# Side-chain swaps in a minibinder against a bacterial nucleotide pyrophosphohydrolase

The target is a bacterial nucleotide pyrophosphohydrolase.

Target sequence: MDLDRAMFNPASVFASPGAVCDAQDLSHAQKVEILRRWEYDARELQVAAEENMGEGSEELLDEILAALHQLGAGIDLDNSPPTKQGGF

Starting binder sequence: PPSLKQRIKRKIFKIVLRILQAIREYLIKLIEALGRKYFEEIAKLYRNIRRAILRIYRRIARNL

Computed backbone of the complex, before any changes:
Amino acid sequence: MDLDRAMFNPASVFASPGAVCDAQDLSHAQKVEILRRWEYDARELQVAAEENMGEGSEELLDEILAALHQLGAGIDLDNSPPTKQGGF
Amino acid sequence: PPSLKQRIKRKIFKIVLRILQAIREYLIKLIEALGRKYFEEIAKLYRNIRRAILRIYRRIARNL
Repeated sequence: MDLDRAMFNPASVFASPGAVCDAQDLSHAQKVEILRRWEYDARELQVAAEENMGEGSEELLDEILAALHQLGAGIDLDNSPPTKQGGF
Repeated sequence: PPSLKQRIKRKIFKIVLRILQAIREYLIKLIEALGRKYFEEIAKLYRNIRRAILRIYRRIARNL
């Protein structure tokens, strides 16, 4: 794995943010750093798209945040209880 | 359906993305040539370049 390319241009190395979590040759800290850098890039692009086109692709950013959450590095870690089954 | 202005904005944004990708490919080669100790400075340079390009894009898109 070219770590410099993964850190600098993760979309050229990984097909999706989830693929970062699955990488066998990365440490946990490396995975988190790659995803944090990717999040910053995606957020800047999404802001530009939303301001000027009236819509943005939130799918990539959502995938990055989900991958960070899977690694225990989510920004807003709410202790959500397990989904309760409907009692009615 | 998307308006003509929205289609033009999207087309220009795709060109911006291609430019940013080309800049990244050039800068990663620079990191390889100069060594990893320059990684953070080159990454910071890229972020400043992207910010400047996106400011130009937003100005263009706002005036369409």

All structures and effects on binding described here are computed predictions, not measurements.

## Trial 1: Tyr46 to Val

Tyr46, on the binder's second helix, rests against the target's Phe8. With Val in its place, predicted affinity decreases sharply, and the starting design remains the incumbent, the best so far. The variant has no reliably modelled position on the target. Val is probably too short to cover the Phe8 ring, and its branching suits a helix less well.

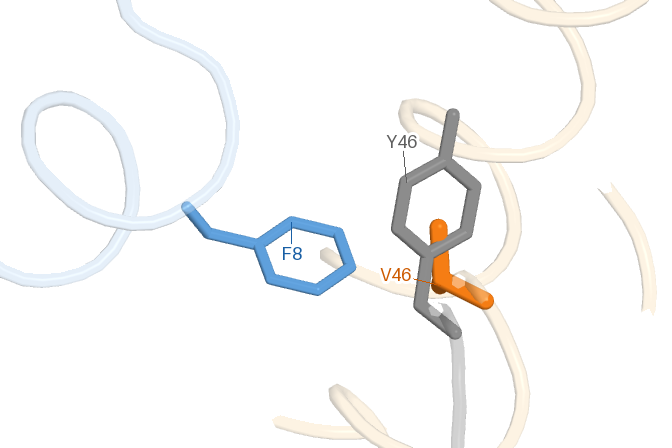
Binder Tyr46 to Val beside target Phe8, with the old side chain gray, the new one orange and the target's residue blue. The close-ups each come from a single predicted structure, whose polar contacts are dashed; a bond that most other predictions lack is treated as absent in the text.

## Trial 2: Arg55 to Lys

Arg55, also on the binder's second helix, makes no consistent contact with the target. Swapping it for Lys leaves predicted affinity essentially unchanged, and the incumbent stays. Lys finds no lasting partner either, so exchanging one positive side chain for another here probably matters little.

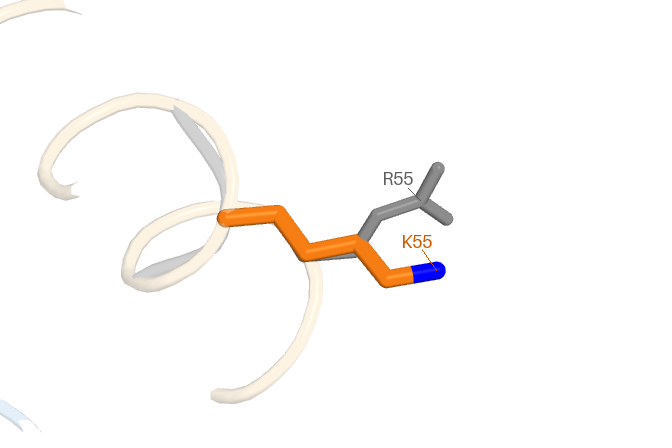
Binder Arg55 to Lys, with the old binder superimposed on the new pose and no target residue near enough to draw.

## Trial 3: Ala61 to Tyr

Near the end of the second helix, binder Ala61 touches target Asn52. The swap to Tyr is disfavored by the calculation and is dropped. Tyr lies against target Glu51 and hydrogen-bonds to its backbone, but binder Gln6 and Lys9 lose their hydrogen bonds to the target backbone at Met53 and Asn52. The bulky ring may nudge this end of the binder out of place.

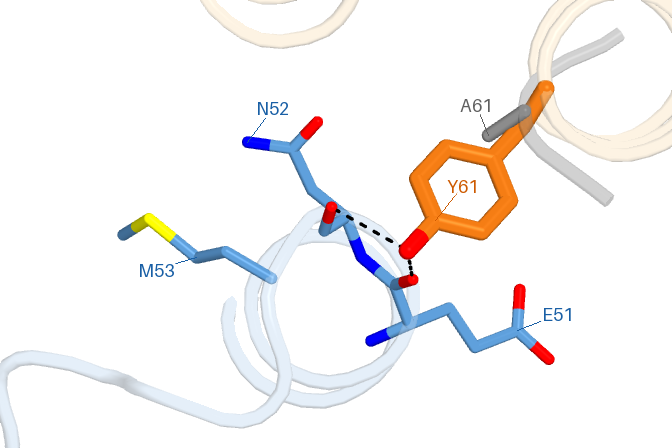
Binder Ala61 to Tyr, with target Glu51, Asn52 and Met53.

## Trial 4: Ile28 to Asp

Ile28, on the binder's first helix, sits against target Asp4, Arg5 and Phe8. With Asp there, the modelled interaction gets weaker, so Ile stays. Asp forms a salt bridge with Arg5 and still touches Phe8, but no longer Asp4. The new ion pair apparently does not repay the cost of replacing hydrophobic surface with charge beside an aromatic ring.

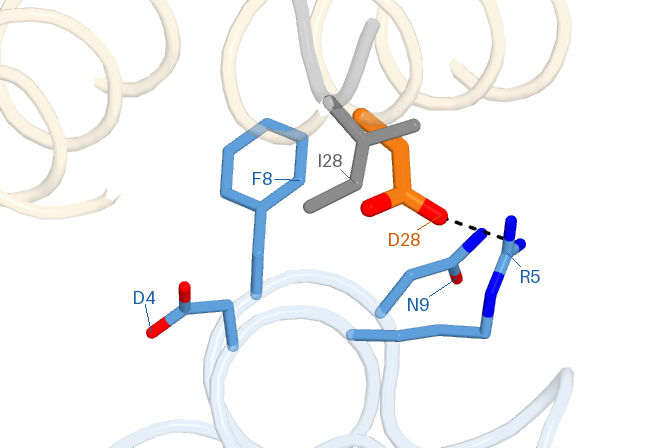
Binder Ile28 to Asp, with target Asp4, Arg5, Phe8 and Asn9.

## Trial 5: Leu54 to Arg

From the second helix, binder Leu54 contacts target Glu44 and Leu45. The Arg variant is expected to be a much weaker binder and is discarded. No dependable arrangement of the complex emerges. Although Glu44 offers an opposite charge, this spot likely needs a compact hydrophobic group against Leu45.

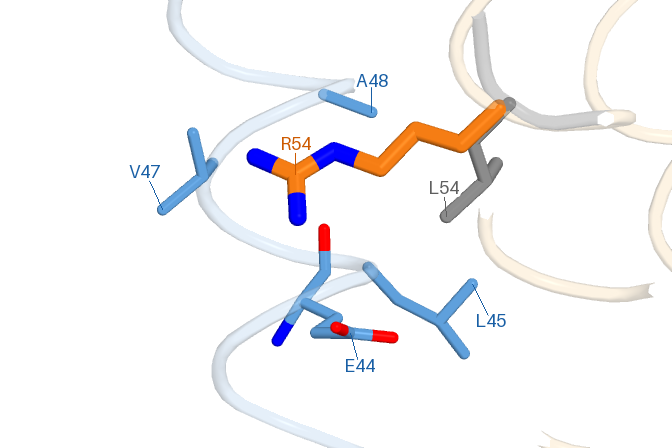
Binder Leu54 to Arg, overlaid on the earlier design's pose, with target Glu44, Leu45, Val47 and Ala48.

## Trial 6: Phe13 to Ser

Phe13, on the binder's first helix, covers target Leu45, Ala49 and Met53. Replacing it with Ser is expected to hurt, and the incumbent holds. Ser hydrogen-bonds to the backbone of target Asn52 but retains only Met53 among the ring's partners. A small polar group presumably leaves too much of this hydrophobic patch uncovered.

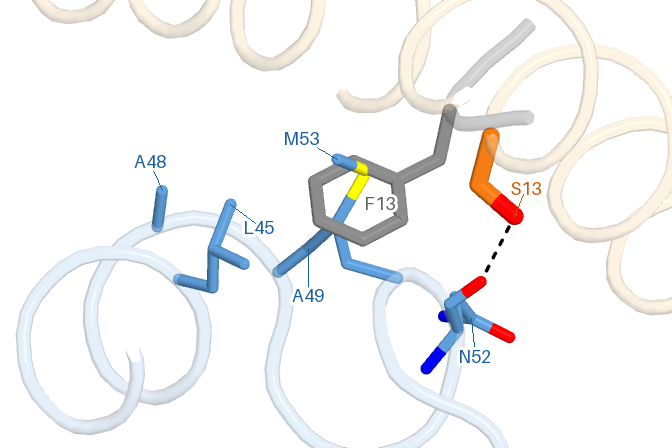
Binder Phe13 to Ser, with target Leu45, Ala48, Ala49, Asn52 and Met53.

## Trial 7: Phe13 to Trp

Binder Phe13, lying over target Leu45, Ala49 and Met53, now becomes Trp. Predicted affinity increases, making this variant the incumbent. Trp keeps those partners and adds target Ala48, which binder Leu54 also reaches. The broader indole ring probably buries more of the nonpolar patch.

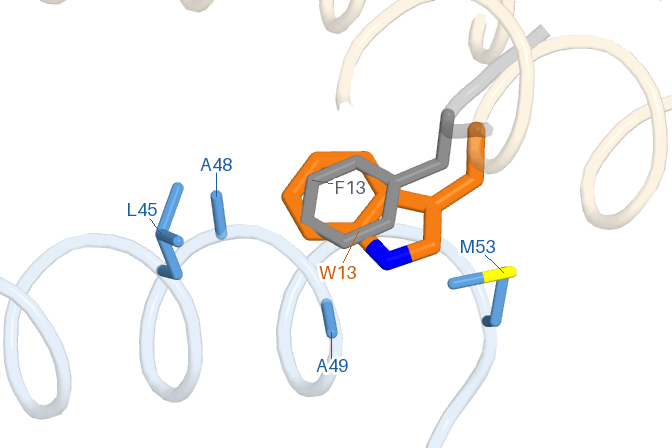
Binder Phe13 to Trp, with target Leu45, Ala48, Ala49 and Met53.

## Trial 8: Leu27 to Ile

Leu27, on the binder's first helix, leans on target Phe8. Its isomer Ile is strongly disfavored by the calculation and is not kept. Ile still touches Phe8, while binder Arg24 loses its hydrogen bond to target Asn9 and binder Leu17 parts from target Leu45. Branching nearer the backbone may disturb the fit, but the contacts do not explain so large an effect.

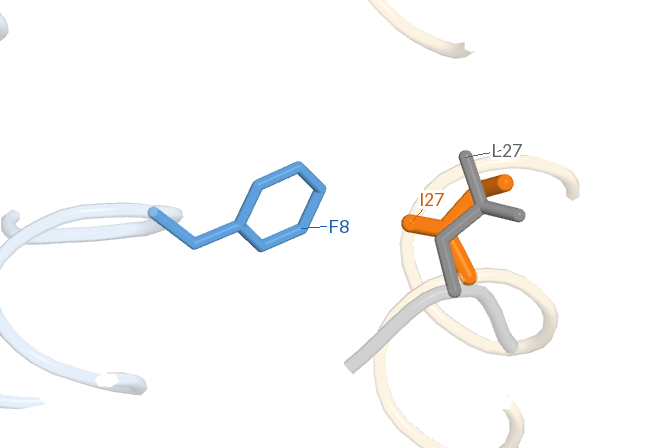
Binder Leu27 to Ile, with target Phe8.

## Trial 9: Ile28 to Lys

Lys replaces binder Ile28, the neighbor of target Asp4, Arg5 and Phe8. The modelled interaction gets far weaker, and Ile is retained. The variant cannot be placed on the target with confidence. Since Asp is also disfavored here, the likely problem is charge of either sign where Phe8 needs nonpolar cover, perhaps compounded for Lys by repulsion from Arg5.

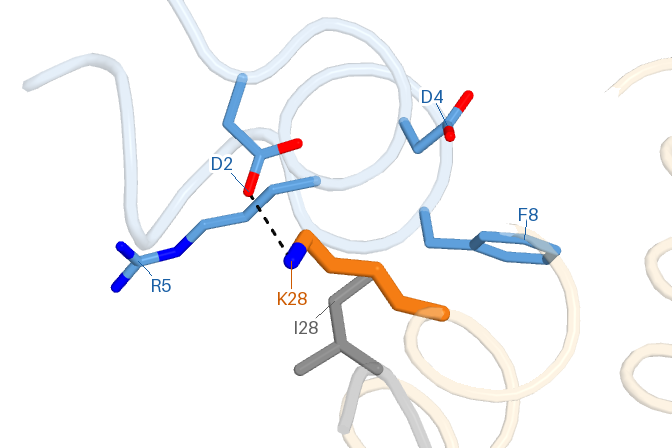
Binder Ile28 to Lys, with target Asp2, Asp4, Arg5 and Phe8.

## Trial 10: Leu17 to Tyr

Binder Leu17, a helical turn from Trp13, meets target Leu45. Tyr here is expected to hurt considerably, so the incumbent stands. The ring only grazes Leu45, and binder Lys9 loses touch with target Met53. Tyr seems unable to reproduce the close fit between leucines, and a new salt bridge from binder Arg62 to target Glu51 apparently cannot compensate.

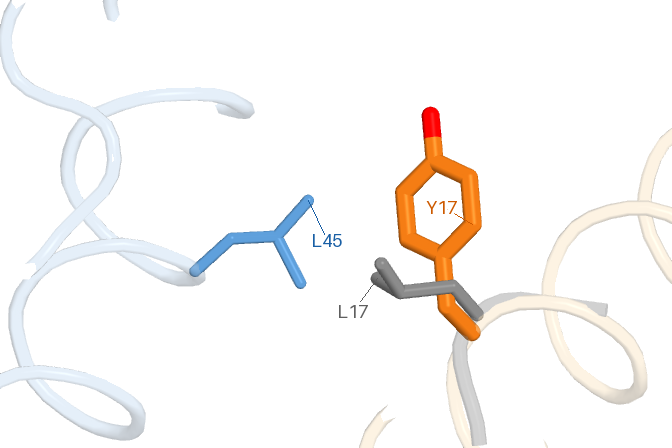
Binder Leu17 to Tyr, with target Leu45.

## Trial 11: Ala43 to Gln

Ala43, on the binder's second helix, borders target Phe8. The swap to Gln is favored by the calculation and joins Trp13 in the incumbent. Gln keeps the Phe8 contact, and binder Arg47, a turn away, gains a salt bridge with target Asp41. The benefit may be partly indirect, with the longer side chain helping to position that arginine.

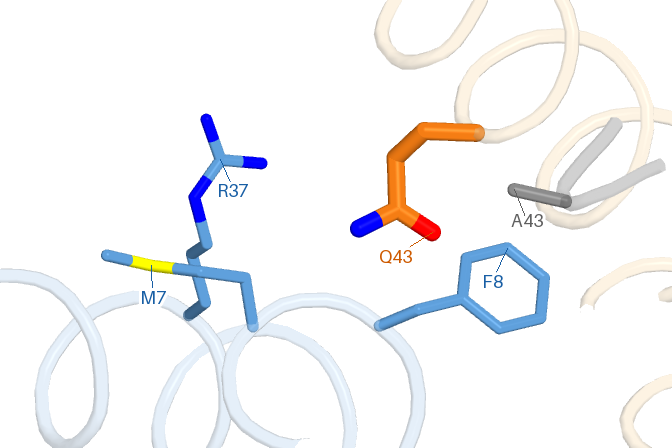
Binder Ala43 to Gln, with target Met7, Phe8 and Arg37.

## Trial 12: Gln43 to Asp

The binder's new Gln43, against target Phe8, is changed to Asp. Predicted affinity decreases, and Gln is carried forward. Asp still touches Phe8 and pairs with target Arg37, but the salt bridges from binder Glu40 to Arg37 and from binder Arg47 to target Asp41 disappear. The added acid may simply compete for a partner that is already engaged.

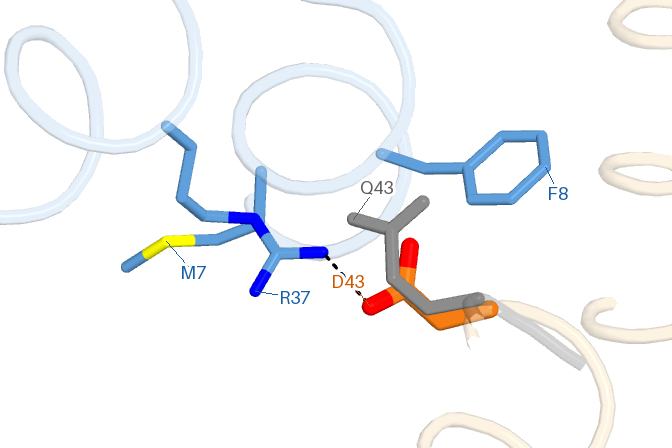
Binder Gln43 to Asp, with target Met7, Phe8 and Arg37.

## Trial 13: Arg50 to Gln

Arg50, midway along the binder's second helix, lies against target Asp41 and Glu44 and forms salt bridges with both. The Gln variant is expected to be a weaker binder and is set aside. Gln offers only a hydrogen bond to Glu44, which suggests that this acidic patch is better served by a full positive charge.

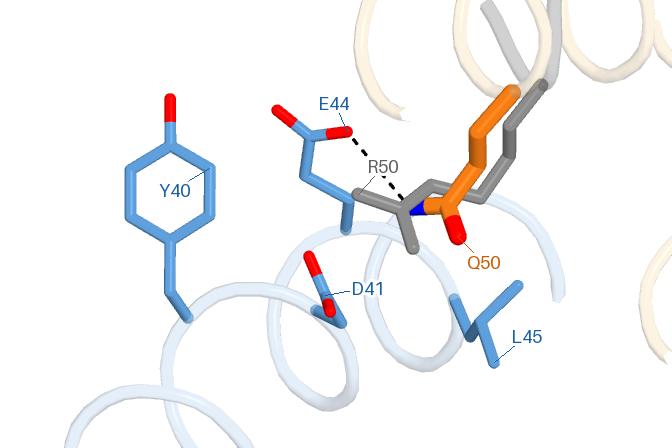
Binder Arg50 to Gln, with target Tyr40, Asp41, Glu44 and Leu45.

## Trial 14: Ala61 to Arg

Arg takes the place of binder Ala61, next to target Asn52. The modelled interaction gets weaker, leaving the incumbent unchanged. Arg makes a salt bridge with target Glu51 and a hydrogen bond to the backbone of target Ala48. As with Tyr, however, binder Gln6 and Lys9 lose their bonds to the target backbone, again suggesting that bulk here displaces the first helix.

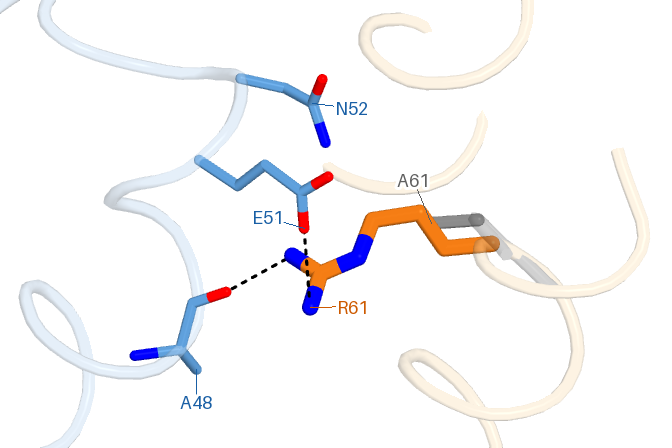
Binder Ala61 to Arg, with target Ala48, Glu51 and Asn52.

## Trial 15: Glu32 to His

Late in the first helix, binder Glu32 forms a salt bridge with target Arg5 in the incumbent. Swapping it for His is expected to help, and the variant becomes the incumbent. His gives up that bridge and hydrogen-bonds to target Asp2. Glu32 lies close to Asp2 in the starting design, so relief of repulsion between acids may contribute alongside the new bond.

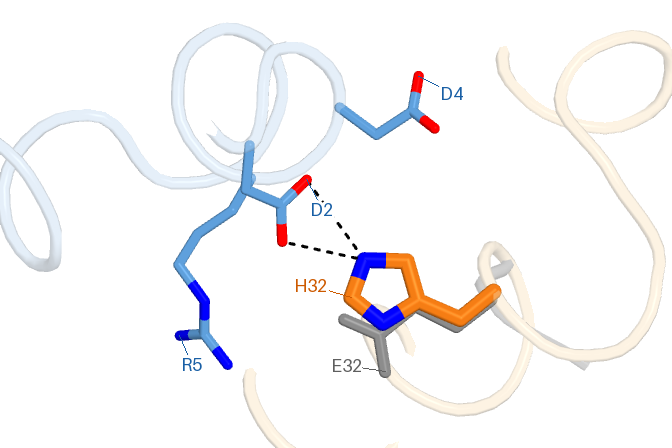
Binder Glu32 to His, with target Asp2, Asp4 and Arg5.

## Trial 16: Ile28 to Phe

In this incumbent, binder Ile28 contacts target Arg5 and Phe8. Phe in its place is disfavored by the calculation, so Ile remains. The ring keeps both partners and reaches target Asp4, but binder Ile31 loses Asp4 and binder Arg24 loses its hydrogen bond to target Asn9. Taken with Asp and Lys, this suggests that the position depends on shape as well as nonpolar character.

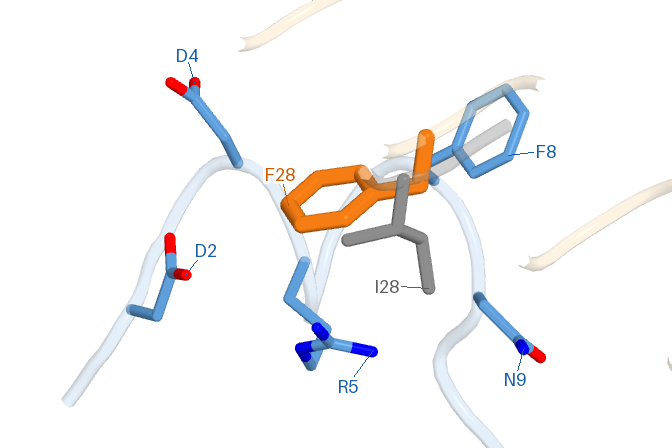
Binder Ile28 to Phe, with target Asp2, Asp4, Arg5, Phe8 and Asn9.

## Trial 17: Ala61 to Glu

Binder Ala61 now only brushes target Asn52. With Glu there, predicted affinity decreases, and the swap is dropped. Glu makes fuller contact with Asn52, but binder Gln6 loses its hydrogen bonds to target Met53 and Glu55. Aromatic, positive and negative replacements all break the bond to the Met53 backbone, making size a likelier cause than charge.

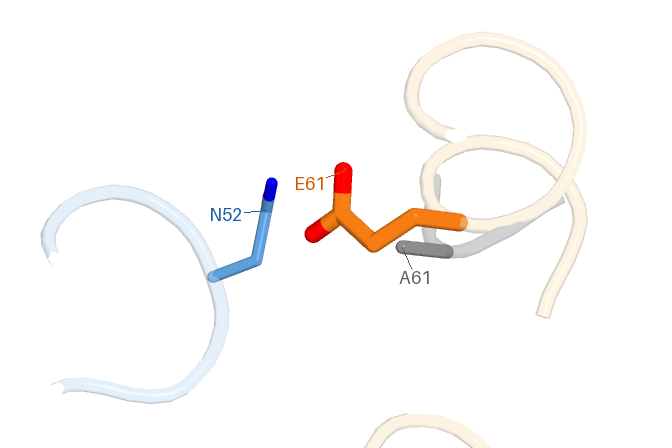
Binder Ala61 to Glu, with target Asn52.

## Trial 18: Tyr57 to Asn

Tyr57, on the binder's second helix, lies against target Asn52. Shortening it to Asn makes the modelled interaction much weaker, and the incumbent keeps Tyr. The variant's placement is too uncertain for contacts to be assigned. The ring may provide a broad supporting surface that a small amide cannot.

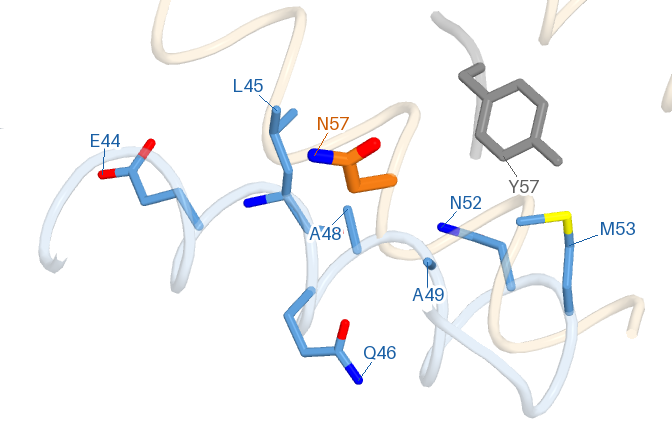
Binder Tyr57 to Asn, overlaid on the earlier design's pose, with target residues including Leu45, Ala48, Ala49, Asn52 and Met53.

## Trial 19: Trp13 to Phe

Binder Trp13, spanning target Leu45, Ala48, Ala49 and Met53, is returned to Phe. The result is expected to be a weaker binder, so Trp stays. Phe reaches only Ala49 and Met53. The order of Trp over Phe over Ser is consistent with a patch that rewards wider hydrophobic coverage.

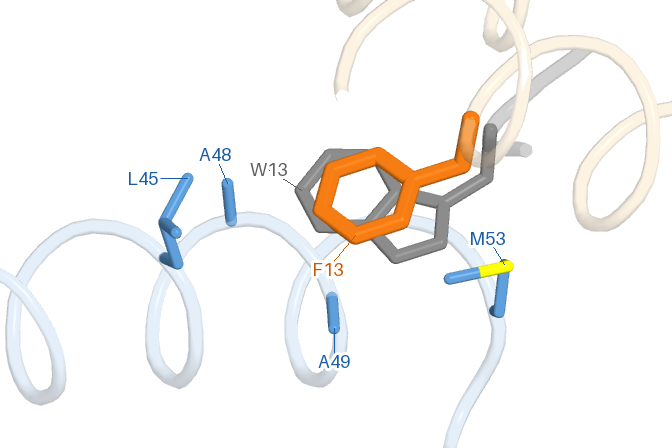
Binder Trp13 to Phe, with target Leu45, Ala48, Ala49 and Met53.

## The design with Phe13 to Trp, Ala43 to Gln and Glu32 to His

The best design overall is the incumbent from trial 15. With these three swaps, it is expected to be a much stronger binder than the starting design, and its interface is modelled with confidence.

Final binder sequence: PPSLKQRIKRKIWKIVLRILQAIREYLIKLIHALGRKYFEEIQKLYRNIRRAILRIYRRIARNL

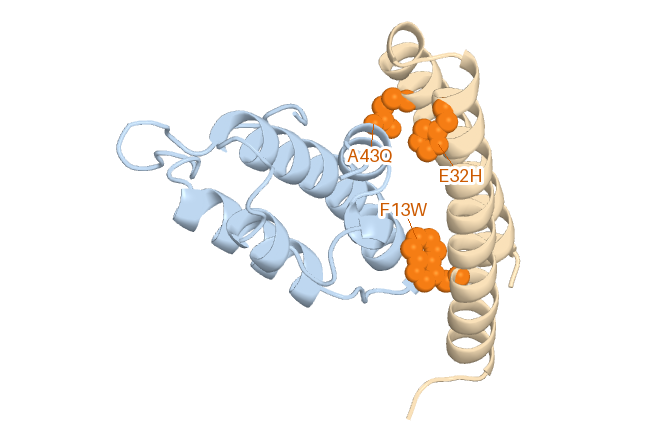
The whole final complex, with the target pale blue, the binder pale orange and the side chains that differ from the start as orange spheres.

## What this target wants from a binder

The predictions favor close cover of two hydrophobic areas. Around target Phe8, they prefer an aromatic Tyr at binder position 46 and aliphatic side chains of particular shape, Leu at 27 and Ile at 28, with a neutral Gln at 43. Over target Leu45, Ala48, Ala49 and Met53, they prefer a broad Trp at binder position 13, supported by Leu at 17 and 54. Next to that patch, binder Tyr57 supplies a ring against target Asn52.

Among polar contacts, the calculation favors a positive Arg at binder position 50, facing target Asp41 and Glu44, and His over Glu at binder position 32, near target Asp2. Binder position 61 does best as a small Ala, while 55 accepts either Arg or Lys.

The predictions argue against shrinking the binder's aromatics at 13, 46 and 57, putting charge at 28 or 54, placing an acid at 43, or reshaping the aliphatic side chains at 17, 27 and 28. They also caution against judging a swap by the salt bridge it adds: Asp28, Asp43 and Arg61 on the binder each form one, yet other contacts are lost and predicted affinity decreases.